The target is a PilZ domain-containing protein from Sphingomonadaceae.

Target sequence: MTDQGGSQITGAPQRRNAPRHKLFEPVTLHLSGIETRAHFLDLSSSGALVHSDAPPPPGAYVGVHAPSLETSGRVRWVNGKRFGIQFSQLLTVEVINKLIRPR

Starting minibinder sequence: MSIKERLLRIGRRFAREIIRILREVRRRGSASEREVRRLERLLRRLRRVISRIVRVEDEEEDEELEERWYSLADQLADRVEAARRIYRRAQ

Structure prediction before any mutation:
Amino acid sequence: MTDQGGSQITGAPQRRNAPRHKLFEPVTLHLSGIETRAHFLDLSSSGALVHSDAPPPPGAYVGVHAPSLETSGRVRWVNGKRFGIQFSQLLTVEVINKLIRPR
Amino acid sequence: MSIKERLLRIGRRFAREIIRILREVRRRGSASEREVRRLERLLRRLRRVISRIVRVEDEEEDEELEERWYSLADQLADRVEAARRIYRRAQ
């Protein structure tokens, strides 16, 4: 006999298709020839939640650089010092793993 | 004591040590290679602690606490970079 109460999970969303990884990882943003320090707070293959003391405007197209990452993305929204970016190309699992793993 | 409280204490210890070294660098106007390497190592450890703090599952989000940690790490990163520049100019 199975307990079907709060343990029933058949309708729960699947996280394997678009996992998000919490982190705090430094990156450099490039916009209009200006570099700004920022940190990834959350990361998936398609995008990131980013923190910066000087966030870019919504809609901006920014370069994103870190030791194991060189890519670009579009700023989809800004709220205070946090903003969401959508990467131009999906990140590979290898790149994500390098960003979320300690050295 | 909770895991989050322990991590906060460790983070504060790392931040205090970074600040201590930066004050010495500023007072002297110079930095050694050893000091720069230690600052970089401490900053990496501080970032790892922050990463662990934000991953602790907690029903109450404390955005103000998180923002204070993010801002502190960013400010210290700028000062560590400045110390690195002082060292490199002396080479």

All structures and binding outcomes here are predictions from computer models of the complex, not measurements.

## Mutant 1

Problem: With the starting design as the baseline, what does R44H/E67K do in binder helices 2 and 3?

Solution: Predicted binding is greatly reduced, and no reliable complex emerges. In the baseline, Arg44 has no steady partner, while Glu67 hydrogen-bonds to target His51. Lysine may disrupt that bond and be repelled by nearby basic target residues, but the two mutations are not separated.

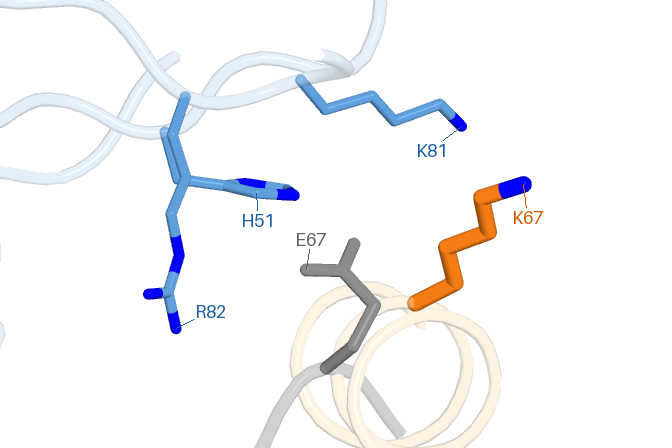
E67K near target His51, Lys81 and Arg82, with the old side chain gray, the new one orange and target residues blue. Here and below, any dashes link polar atoms that lie close in one sampled model; only those that persist from model to model count as bonds in the text.

## Mutant 2

Problem: How does D74S, in helix 3, affect the design?

Solution: Predicted affinity increases. Asp74 forms a salt bridge with target Arg37 but lies close to the like-charged target Asp53. The small, neutral serine only grazes target His39, His51 and Asp53, and binder Tyr70 gains packing on target Arg82. Relieving the repulsion plausibly outweighs losing the bridge. This mutant becomes the baseline.

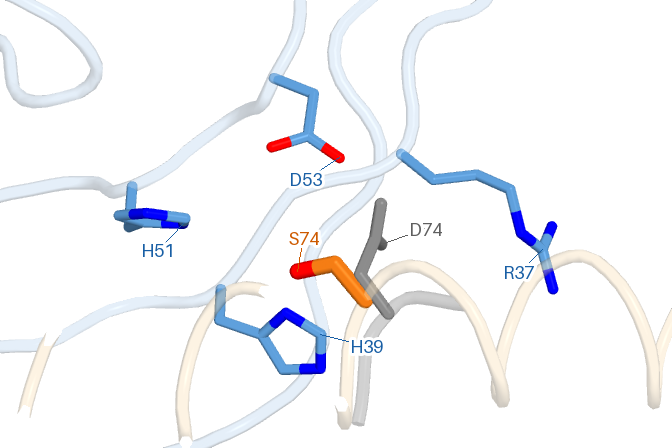
D74S with target Arg37, His39, His51 and Asp53.

## Mutant 3

Problem: What follows from D58E/E81D, which changes acidic side-chain lengths in a loop and helix 3?

Solution: Predicted binding is essentially unchanged. Neither residue at position 58 holds a target contact. Asp81 keeps the salt bridge that Glu81 makes with target Arg37, though it loses the packing. Elsewhere, a new salt bridge from binder Glu61 to target Lys22 may be offset by new like-charge approaches. The baseline stays.

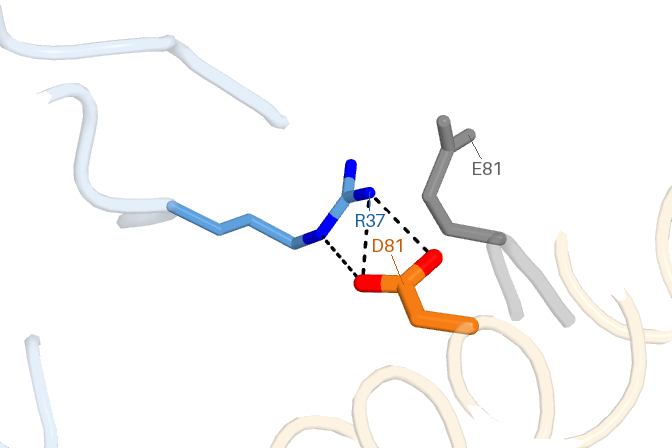
E81D beside target Arg37.

## Mutant 4

Problem: How does the design respond to S71I in helix 3?

Solution: The result is a large predicted loss, with the binder's placement uncertain. Ser71 hydrogen-bonds to target Lys81. Isoleucine has no hydroxyl to make that bond, and its branched, nonpolar bulk probably suits this polar spot poorly. Ser71 is kept.

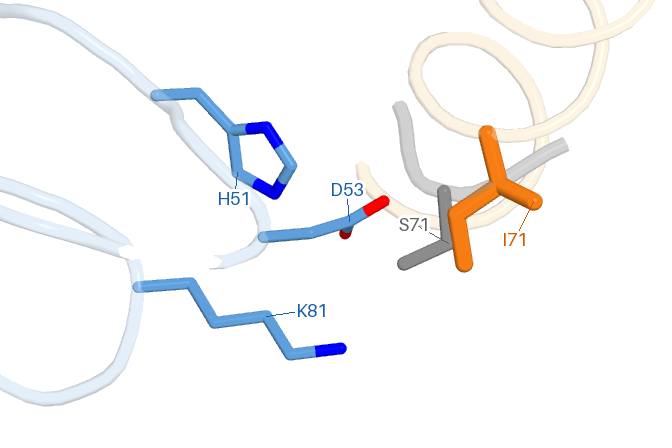
S71I with target His51, Asp53 and Lys81.

## Mutant 5

Problem: What happens when R48Q removes a charge from helix 2?

Solution: The mutation is predicted to be neutral. Arg48 packs against target Pro102 and Arg103 and hydrogen-bonds to the latter's backbone, whereas glutamine only brushes them. These contacts at the target's C-terminal end appear to contribute little. The baseline keeps Arg48.

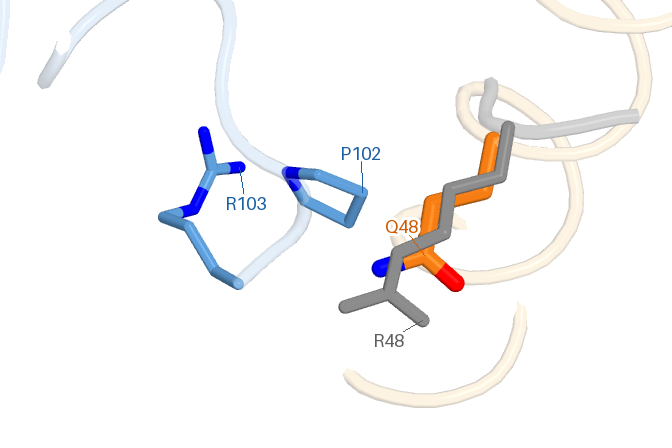
R48Q beside target Pro102 and Arg103.

## Mutant 6

Problem: What is the effect of S51N/S74D, which replaces serines in helices 2 and 3?

Solution: Predicted affinity decreases sharply. Binder Ser51 lightly touches target Leu23 and Phe24, and asparagine adds a hydrogen bond to the Phe24 backbone. Asp74 gains one to target His39 but again approaches target Asp53, and binder Tyr70 loses its packing on target Arg82. The renewed repulsion is a likely contributor, although Asn51 may share the cost. Extra hydrogen bonds do not guarantee a gain, and both serines stay.

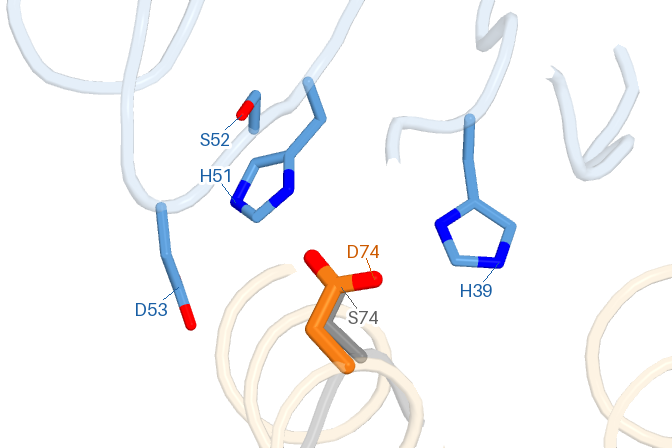
S74D with target His39, His51, Ser52 and Asp53.

## Mutant 7

Problem: How does R47K, exchanging one basic residue for another in helix 2, fare?

Solution: It is predicted to be strongly deleterious, leaving no trustworthy binding arrangement. Arg47 rests against target Phe24, Pro26 and His39 and hydrogen-bonds to His39. Lysine preserves the charge, so the loss more likely reflects side-chain shape or hydrogen-bond geometry. The baseline is retained.

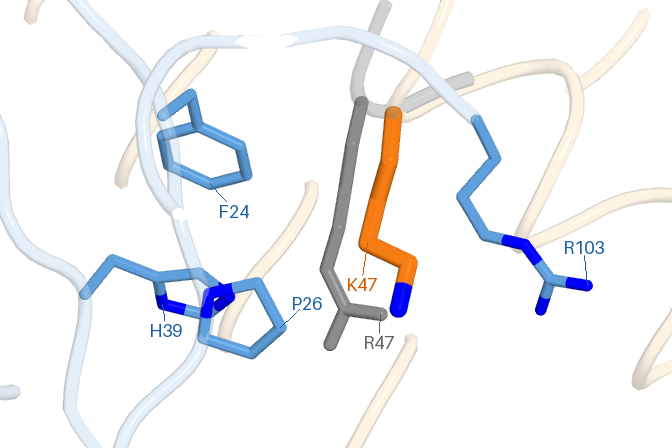
R47K with target Phe24, Pro26, His39 and Arg103.

## Mutant 8

Problem: What does V54R/Y70H do in helices 2 and 3?

Solution: Predicted binding is much reduced, and the model cannot place the binder with confidence. Val54 only grazes target Lys22, but Tyr70 packs against target Phe24, Leu41, His51 and Arg82. The smaller, more polar histidine may fill that site poorly, while Arg54 would bring positive charge near Lys22. Either could be responsible, and neither is kept.

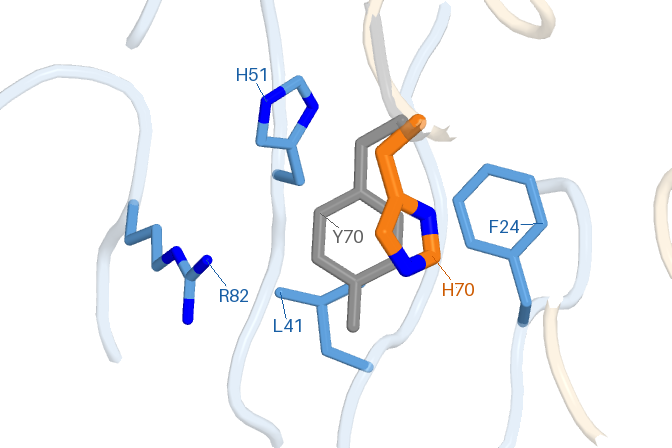
Y70H, laid onto the baseline pose, with target Phe24, Leu41, His51 and Arg82.

## Mutant 9

Problem: What comes of I50R/D58E, in helix 2 and the following loop?

Solution: A large predicted loss follows, with no dependable complex. Ile50 packs on target Phe24, while Asp58 has no lasting target contact. Since D58E was tolerated in mutant 3, suspicion falls on placing a charged arginine at a hydrophobic contact, though I50R is not tested alone. The baseline stands.

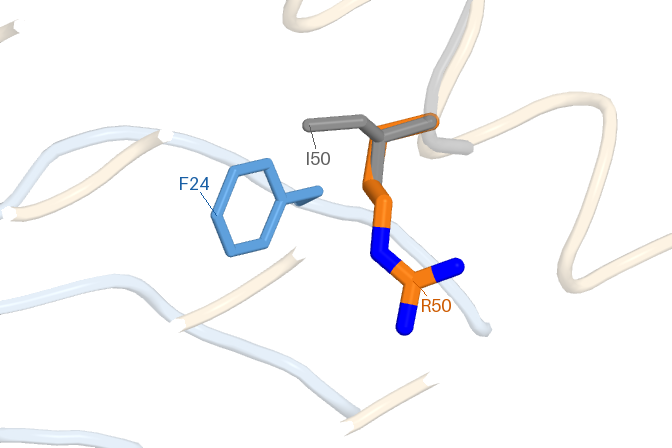
I50R, laid onto the baseline pose, beside target Phe24.

## Mutant 10

Problem: What does Y70Q do on its own in helix 3?

Solution: Predicted affinity decreases greatly, and the binder's position becomes uncertain. A flexible amide probably cannot replace the broad ring that Tyr70 lays against target Phe24, Leu41, His51 and Arg82. This single mutation ties the loss directly to position 70, so the tyrosine stays.

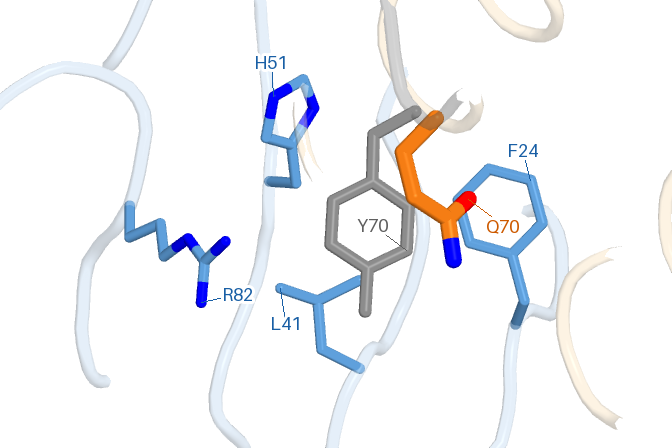
Y70Q, laid onto the baseline pose, with target Phe24, Leu41, His51 and Arg82.

## Mutant 11

Problem: How does I50L/E81K, in helices 2 and 3, compare with the baseline?

Solution: Predicted binding is severely reduced, without a credible docked structure. Leucine is as hydrophobic as Ile50 but branches differently, which could disturb packing on target Phe24. Binder Lys81 would replace the salt bridge from Glu81 to target Arg37 with a like-charge pairing. The two effects cannot be told apart, and both mutations are dropped.

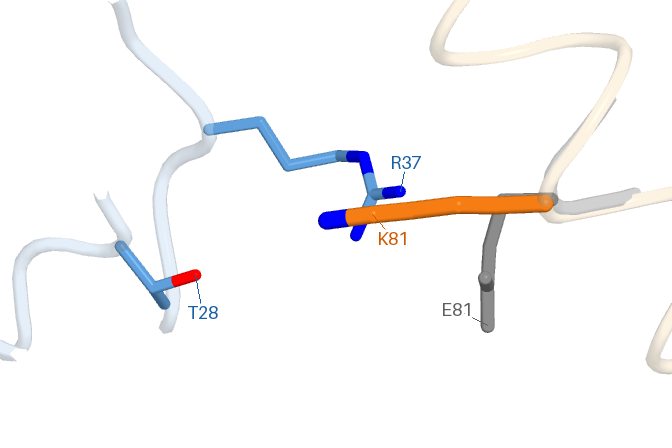
E81K, laid onto the baseline pose, with target Thr28 and Arg37.

## Mutant 12

Problem: What results from Y70E/E81D in helix 3?

Solution: The pair is predicted to be highly deleterious, and no convincing complex forms. E81D preserved the salt bridge to target Arg37 in mutant 3, making Y70E the likelier cause. Glutamate would remove the aromatic ring and set a charge against nonpolar target Phe24 and Leu41. The baseline is unaltered.

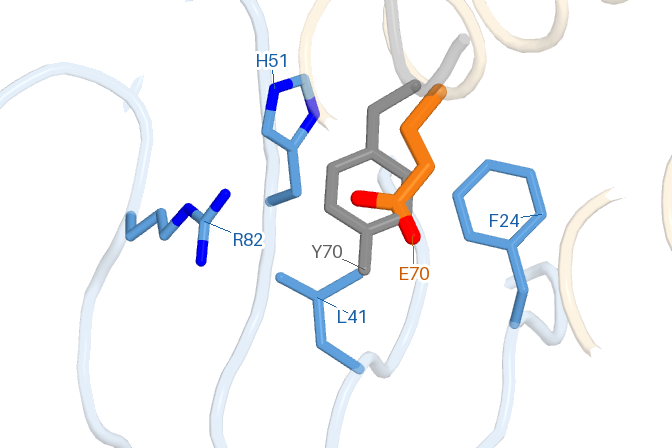
Y70E, laid onto the baseline pose, with target Phe24, Leu41, His51 and Arg82.

## Mutant 13

Problem: What happens when R47E reverses a charge in helix 2?

Solution: Predicted binding is improved. Like arginine, glutamate packs on target Phe24, Pro26 and His39 and hydrogen-bonds to His39. Binder Ser51 also gains a hydrogen bond to the target Phe24 backbone, and binder Glu66 a salt bridge to target Lys22.

Negative charge may suit a surface flanked by target Arg37 and Arg103. Charge alone cannot explain why arginine fares so much better than lysine, however, so a flat, hydrogen-bonding tip may also matter. R47E joins the baseline.

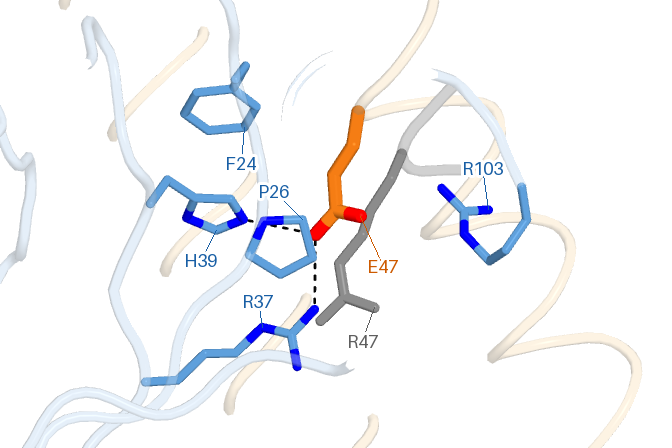
R47E with target Phe24, Pro26, Arg37, His39 and Arg103.

## Mutant 14

Problem: What is the effect of A73G/E81L in helix 3?

Solution: There is a large predicted gain. Ala73 packs on target Phe24, which glycine scarcely reaches. Glu81 has no steady contact in the current baseline, whereas leucine packs against target Arg37, whose long side chain offers nonpolar surface.

The binder also shifts. Its Ser51 and Val54 now pack on target Leu23, and its Arg55 on target Ile100. In exchange, binder Glu67 and Tyr70 lose contacts with target His51, and binder Asp58 loses a salt bridge to target Lys22. Removing the alanine methyl may allow this reseating, but neither mutation can be credited alone. Both enter the baseline.

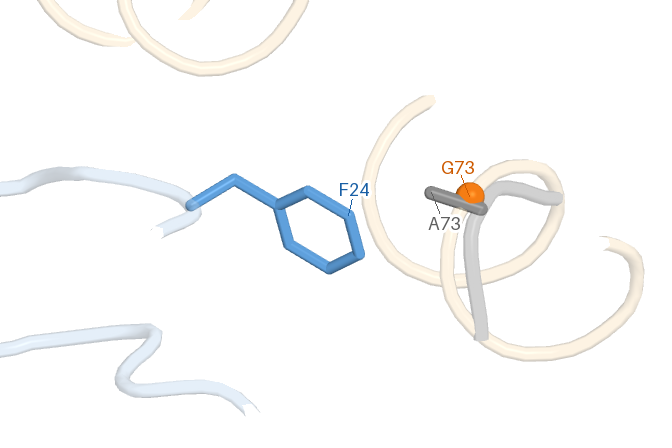
A73G beside target Phe24, with the previous binder laid onto the new pose.

## Mutant 15

Problem: What does E59D do in the loop between helices 2 and 3?

Solution: Predicted affinity stays about the same. Neither glutamate nor aspartate maintains a target contact here, and the charge is preserved, so the interface has little reason to respond. Glu59 remains.

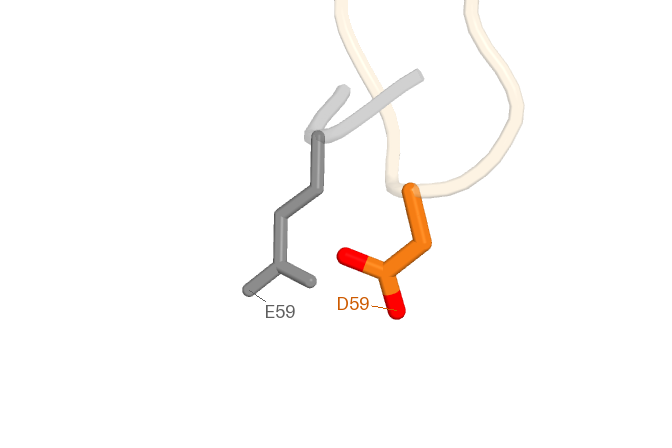
E59D, with no target residue close enough to be drawn.

## Mutant 16

Problem: How does L81I, in helix 3, affect the design?

Solution: It is predicted to be neutral. Isoleucine packs on target Arg37 as leucine does, suggesting that this contact tolerates either branching pattern. Leu81 is retained.

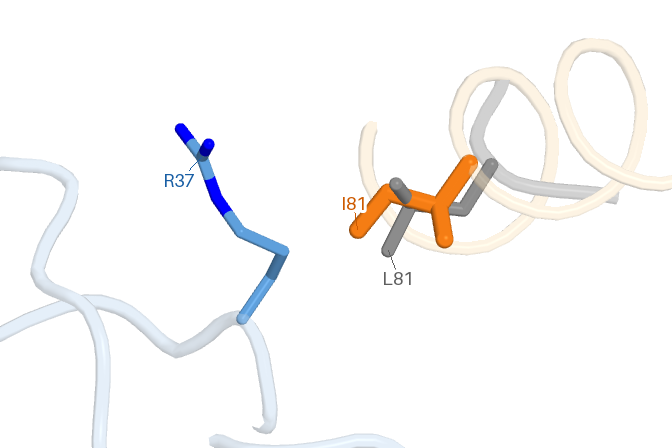
L81I beside target Arg37.

## What the predictions favor

The best design is mutant 14, which carries R47E/A73G/D74S/E81L. Its predicted binding is greatly improved over the start, and its interface is modeled with confidence.

Final sequence: MSIKERLLRIGRRFAREIIRILREVRRRGSASEREVRRLERLLRRLERVISRIVRVEDEEEDEELEERWYSLGSQLADRVLAARRIYRRAQ

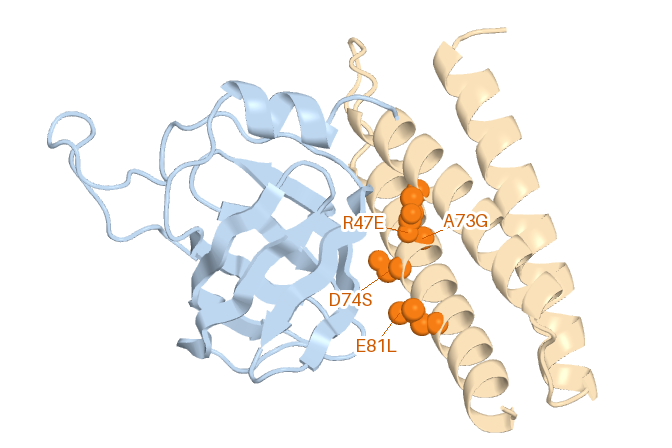
The final complex, with the target pale blue, the binder pale orange and side chains that differ from the start as orange spheres.

The predictions favor a binder that gathers Glu47, Ile50 and Tyr70 around target Phe24. Position 70 appears to need a large aromatic side chain: in the final model, tyrosine also packs on target Leu41 and hydrogen-bonds to the backbones of target Leu23 and Leu41. Position 47 does best with glutamate, which hydrogen-bonds to target His39. Isoleucine is the safest choice at 50, although its replacements are tested only in pairs.

Around this core, the models favor small polar serines at binder positions 71 and 74, and glycine at 73 combined with leucine or isoleucine at 81 against target Arg37. Binder Ser51, Val54 and Arg55 cover target Lys22, Leu23 and Ile100, while binder Glu61, Glu66 and Glu67 complement target Lys22 and Arg82. Binder positions 48, 58 and 59 tolerate the changes tried.

The predictions argue against lysine at binder position 47, smaller polar residues at 70, nonpolar bulk at 71, and aspartate at 74 next to target Asp53.